# Side-chain variation at the interface of an antibody Fv with Ycf3

A phenylalanine set in a loop, next to a proline, is the most distinctive residue of the site examined here on the plant photosystem I assembly protein Ycf3. The site also takes in a tyrosine and a helix bearing both charged and aliphatic side chains.

Target sequence: MSAQSEGNYAEALQNYYEAMRLEIDPYDRSYILYNIGLIHTSNGEHTKALEYYFRALERNPFLPQAFNNMAVICHYRGEQAIQQGDSEMAEAWFDQAAEYWKQAITLTPGNYIEAQNWLMITRRFE

Starting antibody Fv: VH: QITLKESGPTLVKPTQTLTLTCTFSGFSLSTFGILVSWIRQPPGKALEWLALIGPSDLKFNNPSLKSRLTVTKDTSKNQVVLTMTNMDPVDTATYYCARSEGLRGFDYWGQGTLVTVSS VL: DIQMTQSPSSLSTSVGDRVTITCRASQGVSNKLAWYQQKPGKAPKLLIYEASNLQSGVASRFSGSGSGTDFTFTISSLQPEDVATYFCQQLHANPLTFGQGTKLEIK

Computed backbone of the complex, before any changes:
Amino acid sequence: MSAQSEGNYAEALQNYYEAMRLEIDPYDRSYILYNIGLIHTSNGEHTKALEYYFRALERNPFLPQAFNNMAVICHYRGEQAIQQGDSEMAEAWFDQAAEYWKQAITLTPGNYIEAQNWLMITRRFE
Amino acid sequence: QITLKESGPTLVKPTQTLTLTCTFSGFSLSTFGILVSWIRQPPGKALEWLALIGPSDLKFNNPSLKSRLTVTKDTSKNQVVLTMTNMDPVDTATYYCARSEGLRGFDYWGQGTLVTVSS
Amino acid sequence: DIQMTQSPSSLSTSVGDRVTITCRASQGVSNKLAWYQQKPGKAPKLLIYEASNLQSGVASRFSGSGSGTDFTFTISSLQPEDVATYFCQQLHANPLTFGQGTKLEIK
Repeated sequence: MSAQSEGNYAEALQNYYEAMRLEIDPYDRSYILYNIGLIHTSNGEHTKALEYYFRALERNPFLPQAFNNMAVICHYRGEQAIQQGDSEMAEAWFDQAAEYWKQAITLTPGNYIEAQNWLMITRRFE
Repeated sequence: QITLKESGPTLVKPTQTLTLTCTFSGFSLSTFGILVSWIRQPPGKALEWLALIGPSDLKFNNPSLKSRLTVTKDTSKNQVVLTMTNMDPVDTATYYCARSEGLRGFDYWGQGTLVTVSS
Repeated sequence: DIQMTQSPSSLSTSVGDRVTITCRASQGVSNKLAWYQQKPGKAPKLLIYEASNLQSGVASRFSGSGSGTDFTFTISSLQPEDVATYFCQQLHANPLTFGQGTKLEIK
């Protein structure tokens, strides 16, 4: 199962890499980079996913979905740090998640209701 | 009642730096979902968006002017400041600050200030 | 940059007439399109946001439609106070860009 799934991810990544190499439109390149980030997220490769989301936002910062996905990864890392008993690390990850969610919410007000609630409950809503 | 007002010099010499201040009331940039932009309109020409700033560190500049523009805020004073370097006569325009709810559109505008760049 | 092209560039018509102005984006902008009215010496006024939503306080004779690349702005029955220049704007991608405008006059 994992080898077959990894083969599907590798093929999808190869297709996106080739598309990006040929594409010169900055907006299309930003969506390609974002989709590469999604594939890495689905494959559990969170560091690579964050790198591609950041590169997508450098080309087109009007991608609230990228900010949201970056926040979700940071929140997951914060939850893992709690399970490991590292409260200082958990707070650092939650602060980073909060910053990305604030950016997503600002770009698309009325979306990301769960993120807004989390910001209020954790007193990171400023 | 939501209001915005631009202030700063109306005459600037070529190569000088322009600093404009937008003072607003009836809303705060600490409120998520609210953005303030700088937009200019040369006489008789289309509007050109310059930059936006929002809560936290959310800032975006028009790429064509990126190296010339700095936008900052003072949330306690309800102010946004535009700094634009190396002014040229082609930069002569009416400069507006405007509010938006996210990227929906600019629902409140200042009255605008005409900045003339000439020797 | 996404170029916004308006048609016509100017329009002269009679009070009570239906007015139609179009806006074409050089790339798809989803529904991230706004329409503005600007009178001489004044700042623009937002009329329509997200292609079809009427801004609060705007008369119901104004409407918008479209998505992707082709958008239409309509005044159902022209009033004397509607003499102005009308602009479309995309808010899909950086930089935000405006159309060149359509000047509306009464015969």

All structures and binding outcomes were predicted by computer, and none was measured. Residues are numbered sequentially along each chain, not by an antibody convention, and binder residues are labelled heavy or light.

In the starting model, target F62 lay among heavy L52, F60 and L103 and light N94 and L96. Heavy L35, P55 and L58 gathered around T106 on the target's helix, while the light chain covered target Y27. Each mutant was built on the running best and compared with it.

## Heavy F32->R

The CDR-H1 mutant heavy F32->R ranked lower than the starting design and was set aside. The phenylalanine had rested against target K102, F125 and E126, whereas the arginine could not be placed reliably. Exchanging a nonpolar ring for a positive charge beside a lysine probably suited this patch poorly.

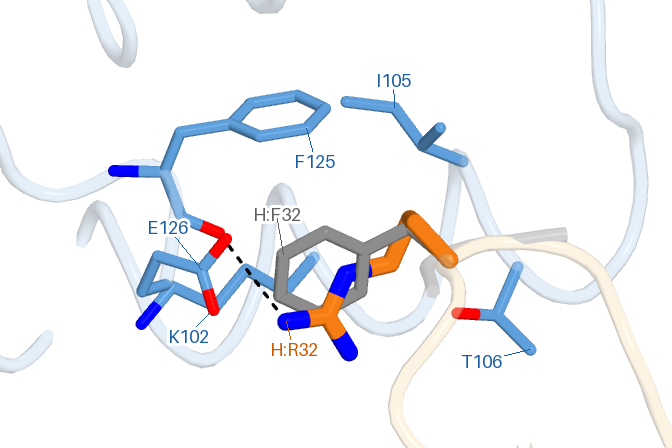
Heavy F32->R is shown with the old side chain in gray, the new one in orange, and target residues including K102, F125 and E126 in blue. The close-ups each come from a single predicted structure, whose polar contacts are dashed; the description keeps to bonds found in a majority of the models.

## Heavy F32->W

With heavy F32->W, the design scored about level with the start, which remained the running best. Tryptophan kept the contacts with target K102 and F125 but not with E126. A larger aromatic ring was apparently tolerated without offering any advantage.

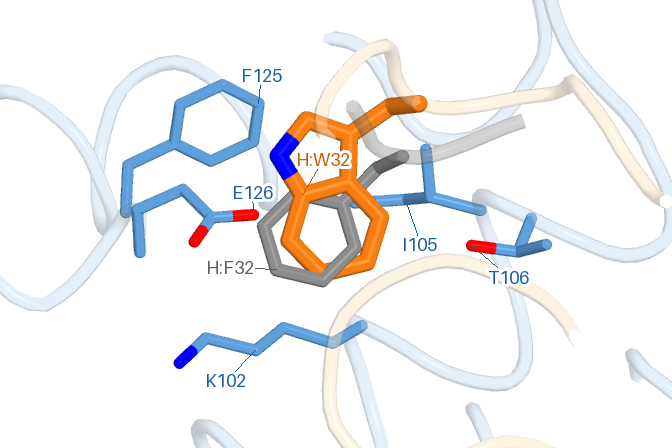
Heavy F32->W is shown beside target K102, F125 and E126.

## Light H92->Y + A93->G + N94->S

The calculation favored light H92->Y + A93->G + N94->S, and this CDR-L3 mutant became the running best. Light Y92, like the histidine, only grazed target N60 and F62, and light G93 largely gave up the alanine's contact with target Y27. Light S94 preserved the backbone hydrogen bond to target Y27 and the packing against P61 and F62, and added a backbone hydrogen bond to N60. Elsewhere, heavy L58 gained contact with target L107.

Smaller residues may have let the loop settle more comfortably against the target, but the gain could not be assigned to any one edit.

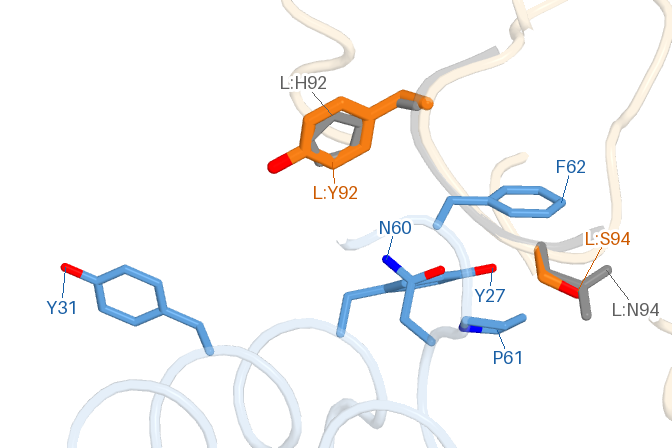
Light N94->S and H92->Y are shown with target Y27, Y31, N60, P61 and F62.

## Heavy F60->V

Heavy F60->V, in CDR-H2, was predicted to stabilize the complex and was carried forward. Both side chains lay against target P61 and F62, so the contacts alone did not explain the improvement. A compact valine may fit more easily in a space shared by several binder residues.

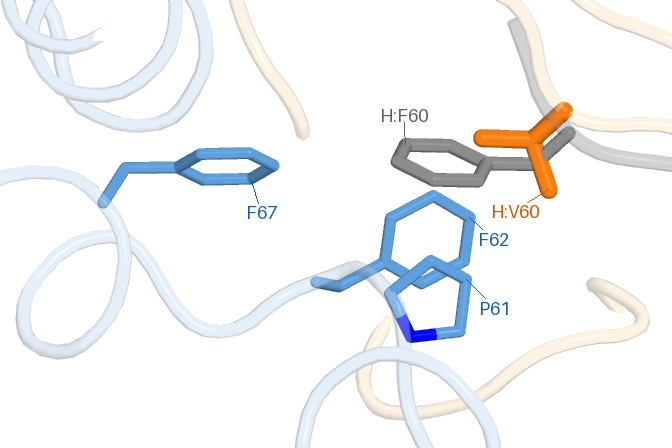
Heavy F60->V is shown near target P61, F62 and F67.

## Heavy F32->L

The mutant heavy F32->L scored above the running best and replaced it. In the preceding model, the phenylalanine had reached target K102, I105, Q116, L119 and F125, while leucine met only K102 and I105. Fit thus seemed to matter more than reach, with the branched aliphatic side chain plausibly matching the isoleucine and the hydrocarbon stem of the lysine.

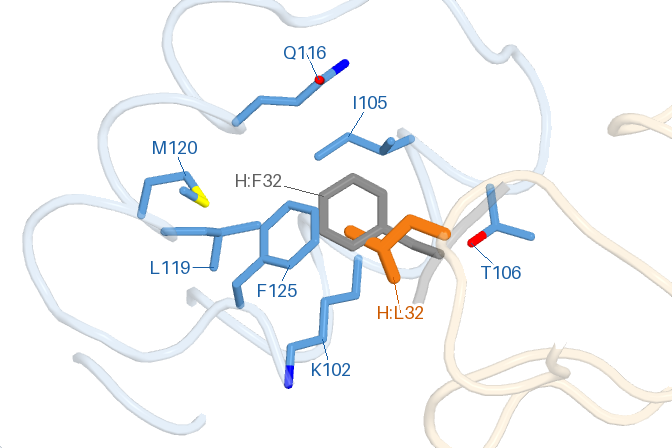
Heavy F32->L is shown among target K102, I105, Q116, L119 and F125.

## Heavy G33->S

Heavy G33->S was disfavored by the calculation, and the glycine was retained. Its backbone had hydrogen-bonded to target T106, whereas serine leaned on P109. Heavy L32 gained a backbone hydrogen bond to target T106 and heavy W49 met target F62, but these did not compensate. The arrangement of CDR-H1 against the helix may depend on glycine's small size or conformational freedom.

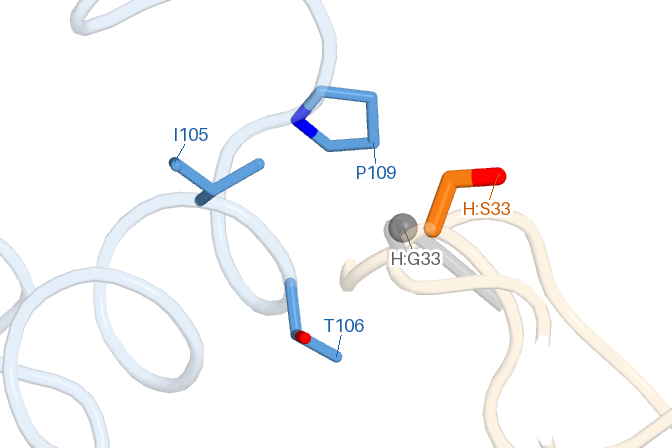
Heavy G33->S is shown with target I105, T106 and P109.

## Heavy L58->H + light Q27->Y + light L96->K

The combination heavy L58->H + light Q27->Y + light L96->K ranked lower and was not kept. Heavy H58 stayed against target L107 but exchanged T106 for Q103. The new light-chain tyrosine contacted target D25, Y27 and D28, with a hydrogen bond to D28 replacing the glutamine's bond to D25. Light K96 still touched target F62. Putting polar or charged groups in place of two interface leucines could have been costly, although the edits were not separated.

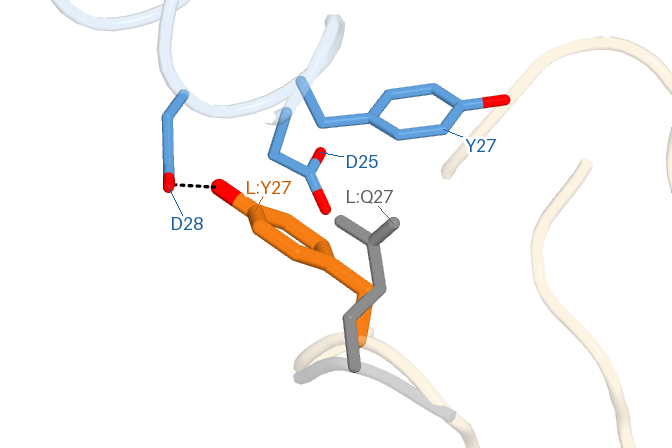
Light Q27->Y is shown facing target D25, Y27 and D28.

## Heavy I34->Y

The ranking was essentially unchanged by heavy I34->Y, so the running best stood. Both residues made only glancing contact with target T106, suggesting that this CDR-H1 side chain contributed little to the interface. The hydrogen bond from light Q27 to target D25 disappeared without evident penalty.

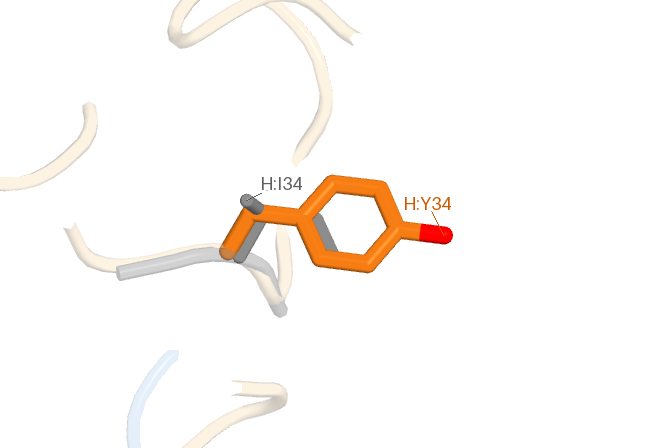
Heavy I34->Y is shown with no target residue near enough to be drawn.

## Heavy G102->N

In CDR-H3, heavy G102->N was predicted to destabilize the complex and was dropped. Glycine had only skirted target T106, L107 and P109. Asparagine hydrogen-bonded to the backbone of target I105 and T106 and rested on P109, and heavy S56 gained a backbone hydrogen bond to target Q103. However, neighbouring heavy L103 lost both its packing and its backbone hydrogen bond with target L107. The new bonds may have come at the price of unseating that leucine.

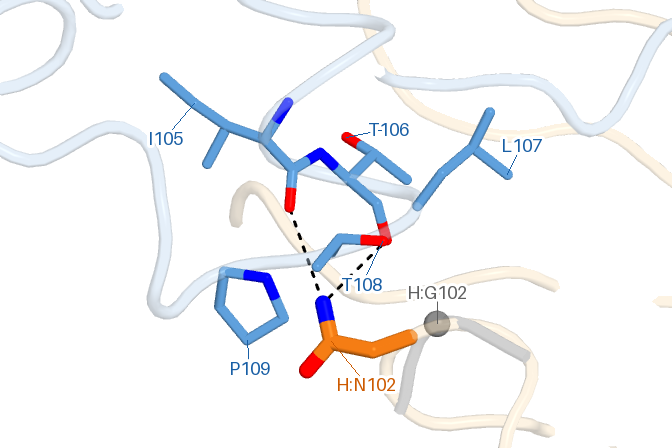
Heavy G102->N is shown alongside target I105, T106, L107 and P109.

## Heavy G33->H + heavy R104->F + light S94->Y

The mutant heavy G33->H + heavy R104->F + light S94->Y scored far below the running best. Heavy H33 lost the backbone hydrogen bond to target T106 and lay against P109, as did heavy F104, where arginine had made little contact. Light Y94 covered target N60, P61 and F62 but lost the backbone bond to Y27. Light Y92 also lost a backbone bond to target N60 that was present in the running best.

New contacts, including heavy W49 with target F62 and light Y92 with target Y31, did not rescue the design. The added bulk probably hindered close backbone approach by both chains.

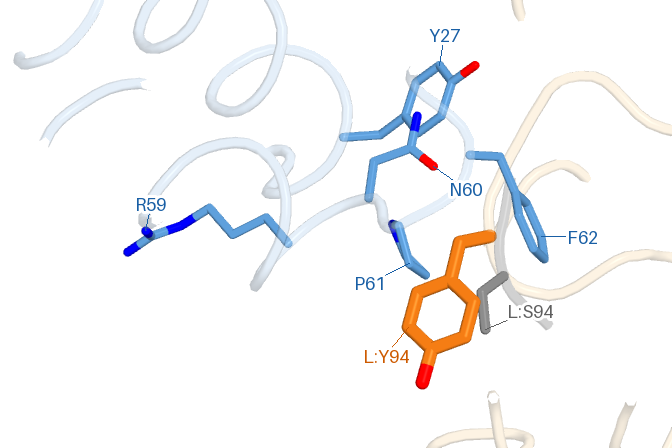
Light S94->Y is shown with target Y27, N60, P61 and F62.

## Heavy P55->L + heavy L58->Y + light G93->M

The calculation disfavored heavy P55->L + heavy L58->Y + light G93->M, and none of these edits was retained. Heavy L55 added target K102 to the proline's contact with T106. Heavy Y58 left target T106, met F67, Q103 and L107, and hydrogen-bonded to the backbone of P61. Light M93 pressed against target Y27 and N60, while light S94 lost its backbone bond to target Y27. The larger residues touched more of the target but may together have disturbed the seating of the loops.

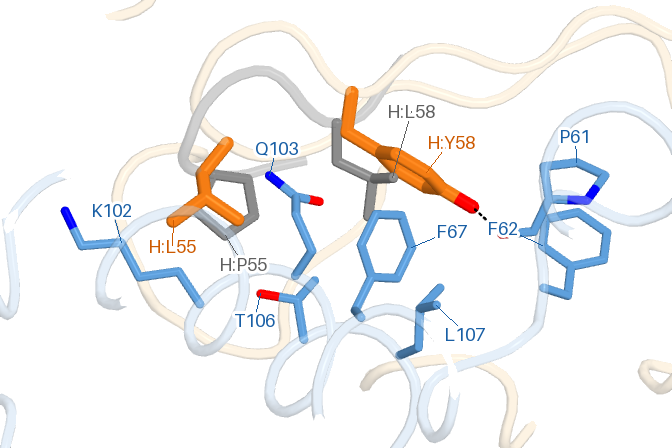
Heavy L58->Y and P55->L are shown among target P61, F67, K102, Q103, T106 and L107.

## Heavy L32->F + L35->M + L103->R

Heavy L32->F + L35->M + L103->R ranked far lower than the running best. The restored phenylalanine contacted target I105 and F125 rather than K102 and I105, and methionine preserved the contact with target T106. Arginine hydrogen-bonded to the backbone of target L107 but lacked the leucine's packing against F62 and L107. Light Y92 again lost its bond to target N60.

Phenylalanine at heavy position 32 had already scored below leucine. Removing the nonpolar bridge between target F62 and L107 plausibly added to that cost, though this edit was not tested alone.

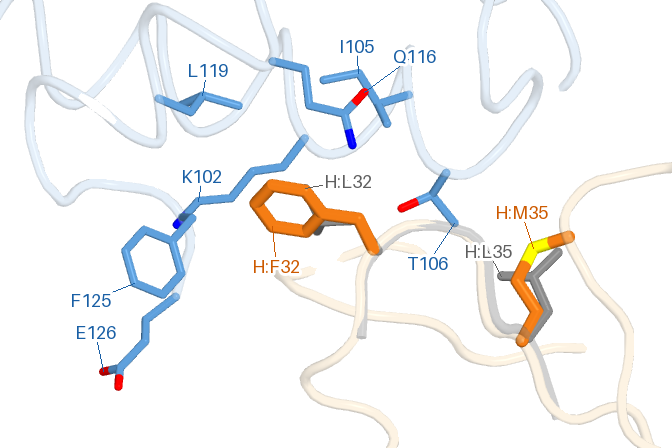
Heavy L32->F and L35->M are shown near target K102, I105, T106 and F125.

## Light G93->N

Light G93->N was neither favored nor disfavored, and glycine stayed. Where glycine had scarcely reached the target, asparagine met N60 and hydrogen-bonded to the backbone of R59. Hydrogen bonds were lost between heavy L103 and target L107, light Q27 and target D25, and light S94 and target Y27. Gains and losses may have cancelled, which suggested that none of those bonds was indispensable.

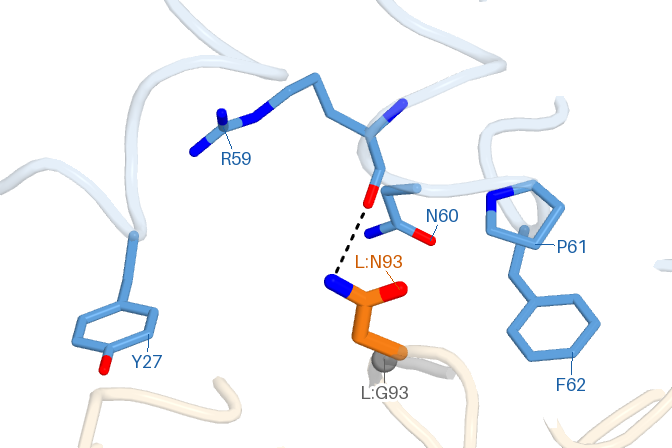
Light G93->N is shown beside target Y27, R59 and N60.

## Heavy S56->N

The CDR-H2 edit heavy S56->N scored about the same as the running best and was not adopted. Asparagine remained against target K102 but lacked the serine's hydrogen bond to E99. That bond seemed to be worth little, as is common where water can substitute for a polar partner.

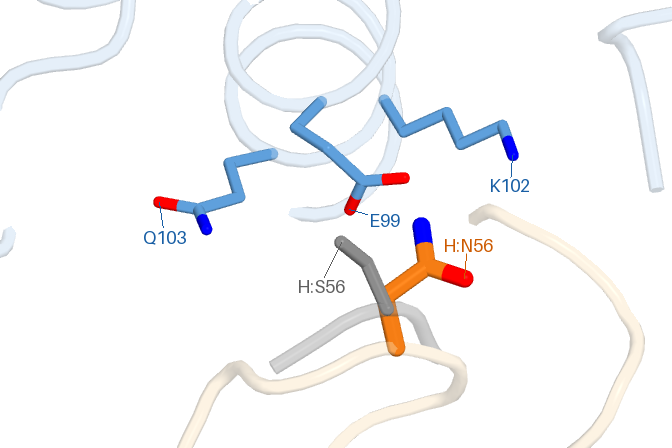
Heavy S56->N is shown with target E99, K102 and Q103.

## Light S94->F

A less stable complex was predicted for light S94->F, so serine was kept. Phenylalanine maintained the backbone hydrogen bond to target Y27 and the contacts with P61 and F62. It also spread onto target N60, and light Y92 lost its backbone bond to that residue. Tyrosine had been accompanied by the same loss, suggesting that a ring at this position crowds CDR-L3.

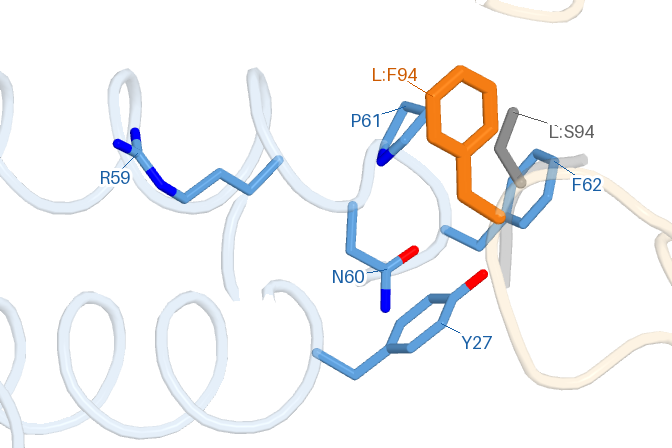
Light S94->F is shown against target Y27, N60, P61 and F62.

## Heavy L32->D + heavy V60->T + light S94->G

Heavy L32->D + heavy V60->T + light S94->G was strongly disfavored, leaving the running best unchanged. The original residues had collectively engaged target K102, I105, P61, F62 and Y27, but the positions of all their replacements were too uncertain to interpret. On chemical grounds, aspartate and threonine would bring polarity into nonpolar contacts, and a second consecutive glycine could loosen CDR-L3.

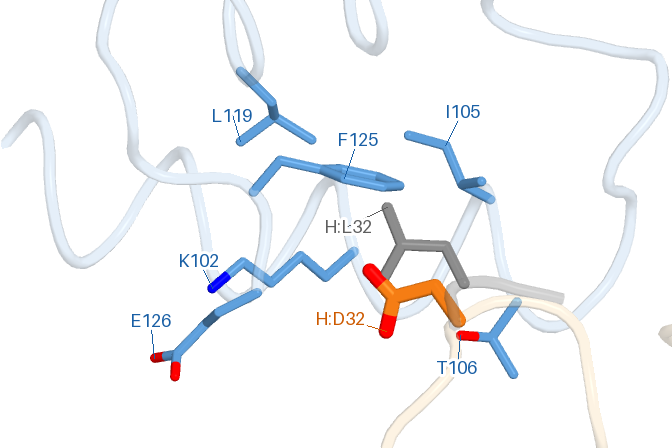
Heavy L32->D is shown near target K102, I105 and F125.

## The resulting interface

The best design overall carried heavy F32->L + F60->V and light H92->Y + A93->G + N94->S. It ranked far higher than the start, and its interface was predicted with moderate confidence.

Final antibody Fv: VH: QITLKESGPTLVKPTQTLTLTCTFSGFSLSTLGILVSWIRQPPGKALEWLALIGPSDLKVNNPSLKSRLTVTKDTSKNQVVLTMTNMDPVDTATYYCARSEGLRGFDYWGQGTLVTVSS VL: DIQMTQSPSSLSTSVGDRVTITCRASQGVSNKLAWYQQKPGKAPKLLIYEASNLQSGVASRFSGSGSGTDFTFTISSLQPEDVATYFCQQLYGSPLTFGQGTKLEIK

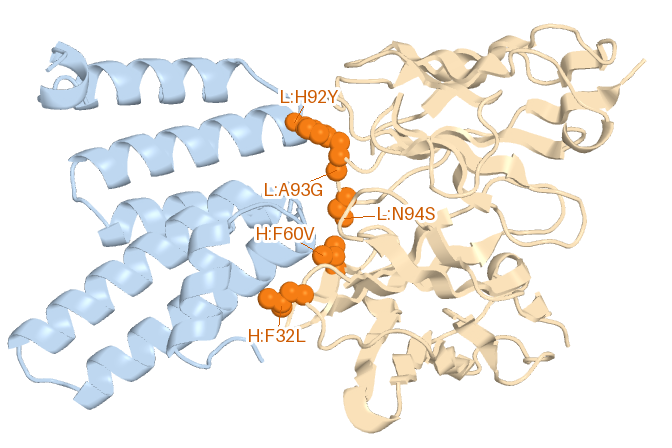
The whole final complex is shown with the target in pale blue, the binder in pale orange, and side chains that differ from the start as orange spheres.

Taken together, the predictions favored aliphatic side chains of moderate size on two patches of Ycf3. Heavy L52, V60 and L103 and light L96 surrounded target F62, while heavy L32, L35, P55 and L58 covered the target helix from K102 to L107. Heavy L103 linked the patches. The evidence was most direct for leucine at heavy position 32 and valine at heavy position 60, each of which outranked phenylalanine as a single edit. The other residues were changed only in combination or not at all.

Where the loops approached the target closely, the predictions favored small residues: glycine at heavy positions 33 and 102, and serine at light position 94, within the light Y92, G93, S94 segment. These accompanied backbone hydrogen bonds to target T106, L107, Y27 and N60. Heavy positions 34 and 56 and light position 93 each tolerated the single edit tried. The calculations argued against charge at the nonpolar contacts, aromatic rings at light position 94, and side chains at the two heavy glycines, even when such edits created new contacts.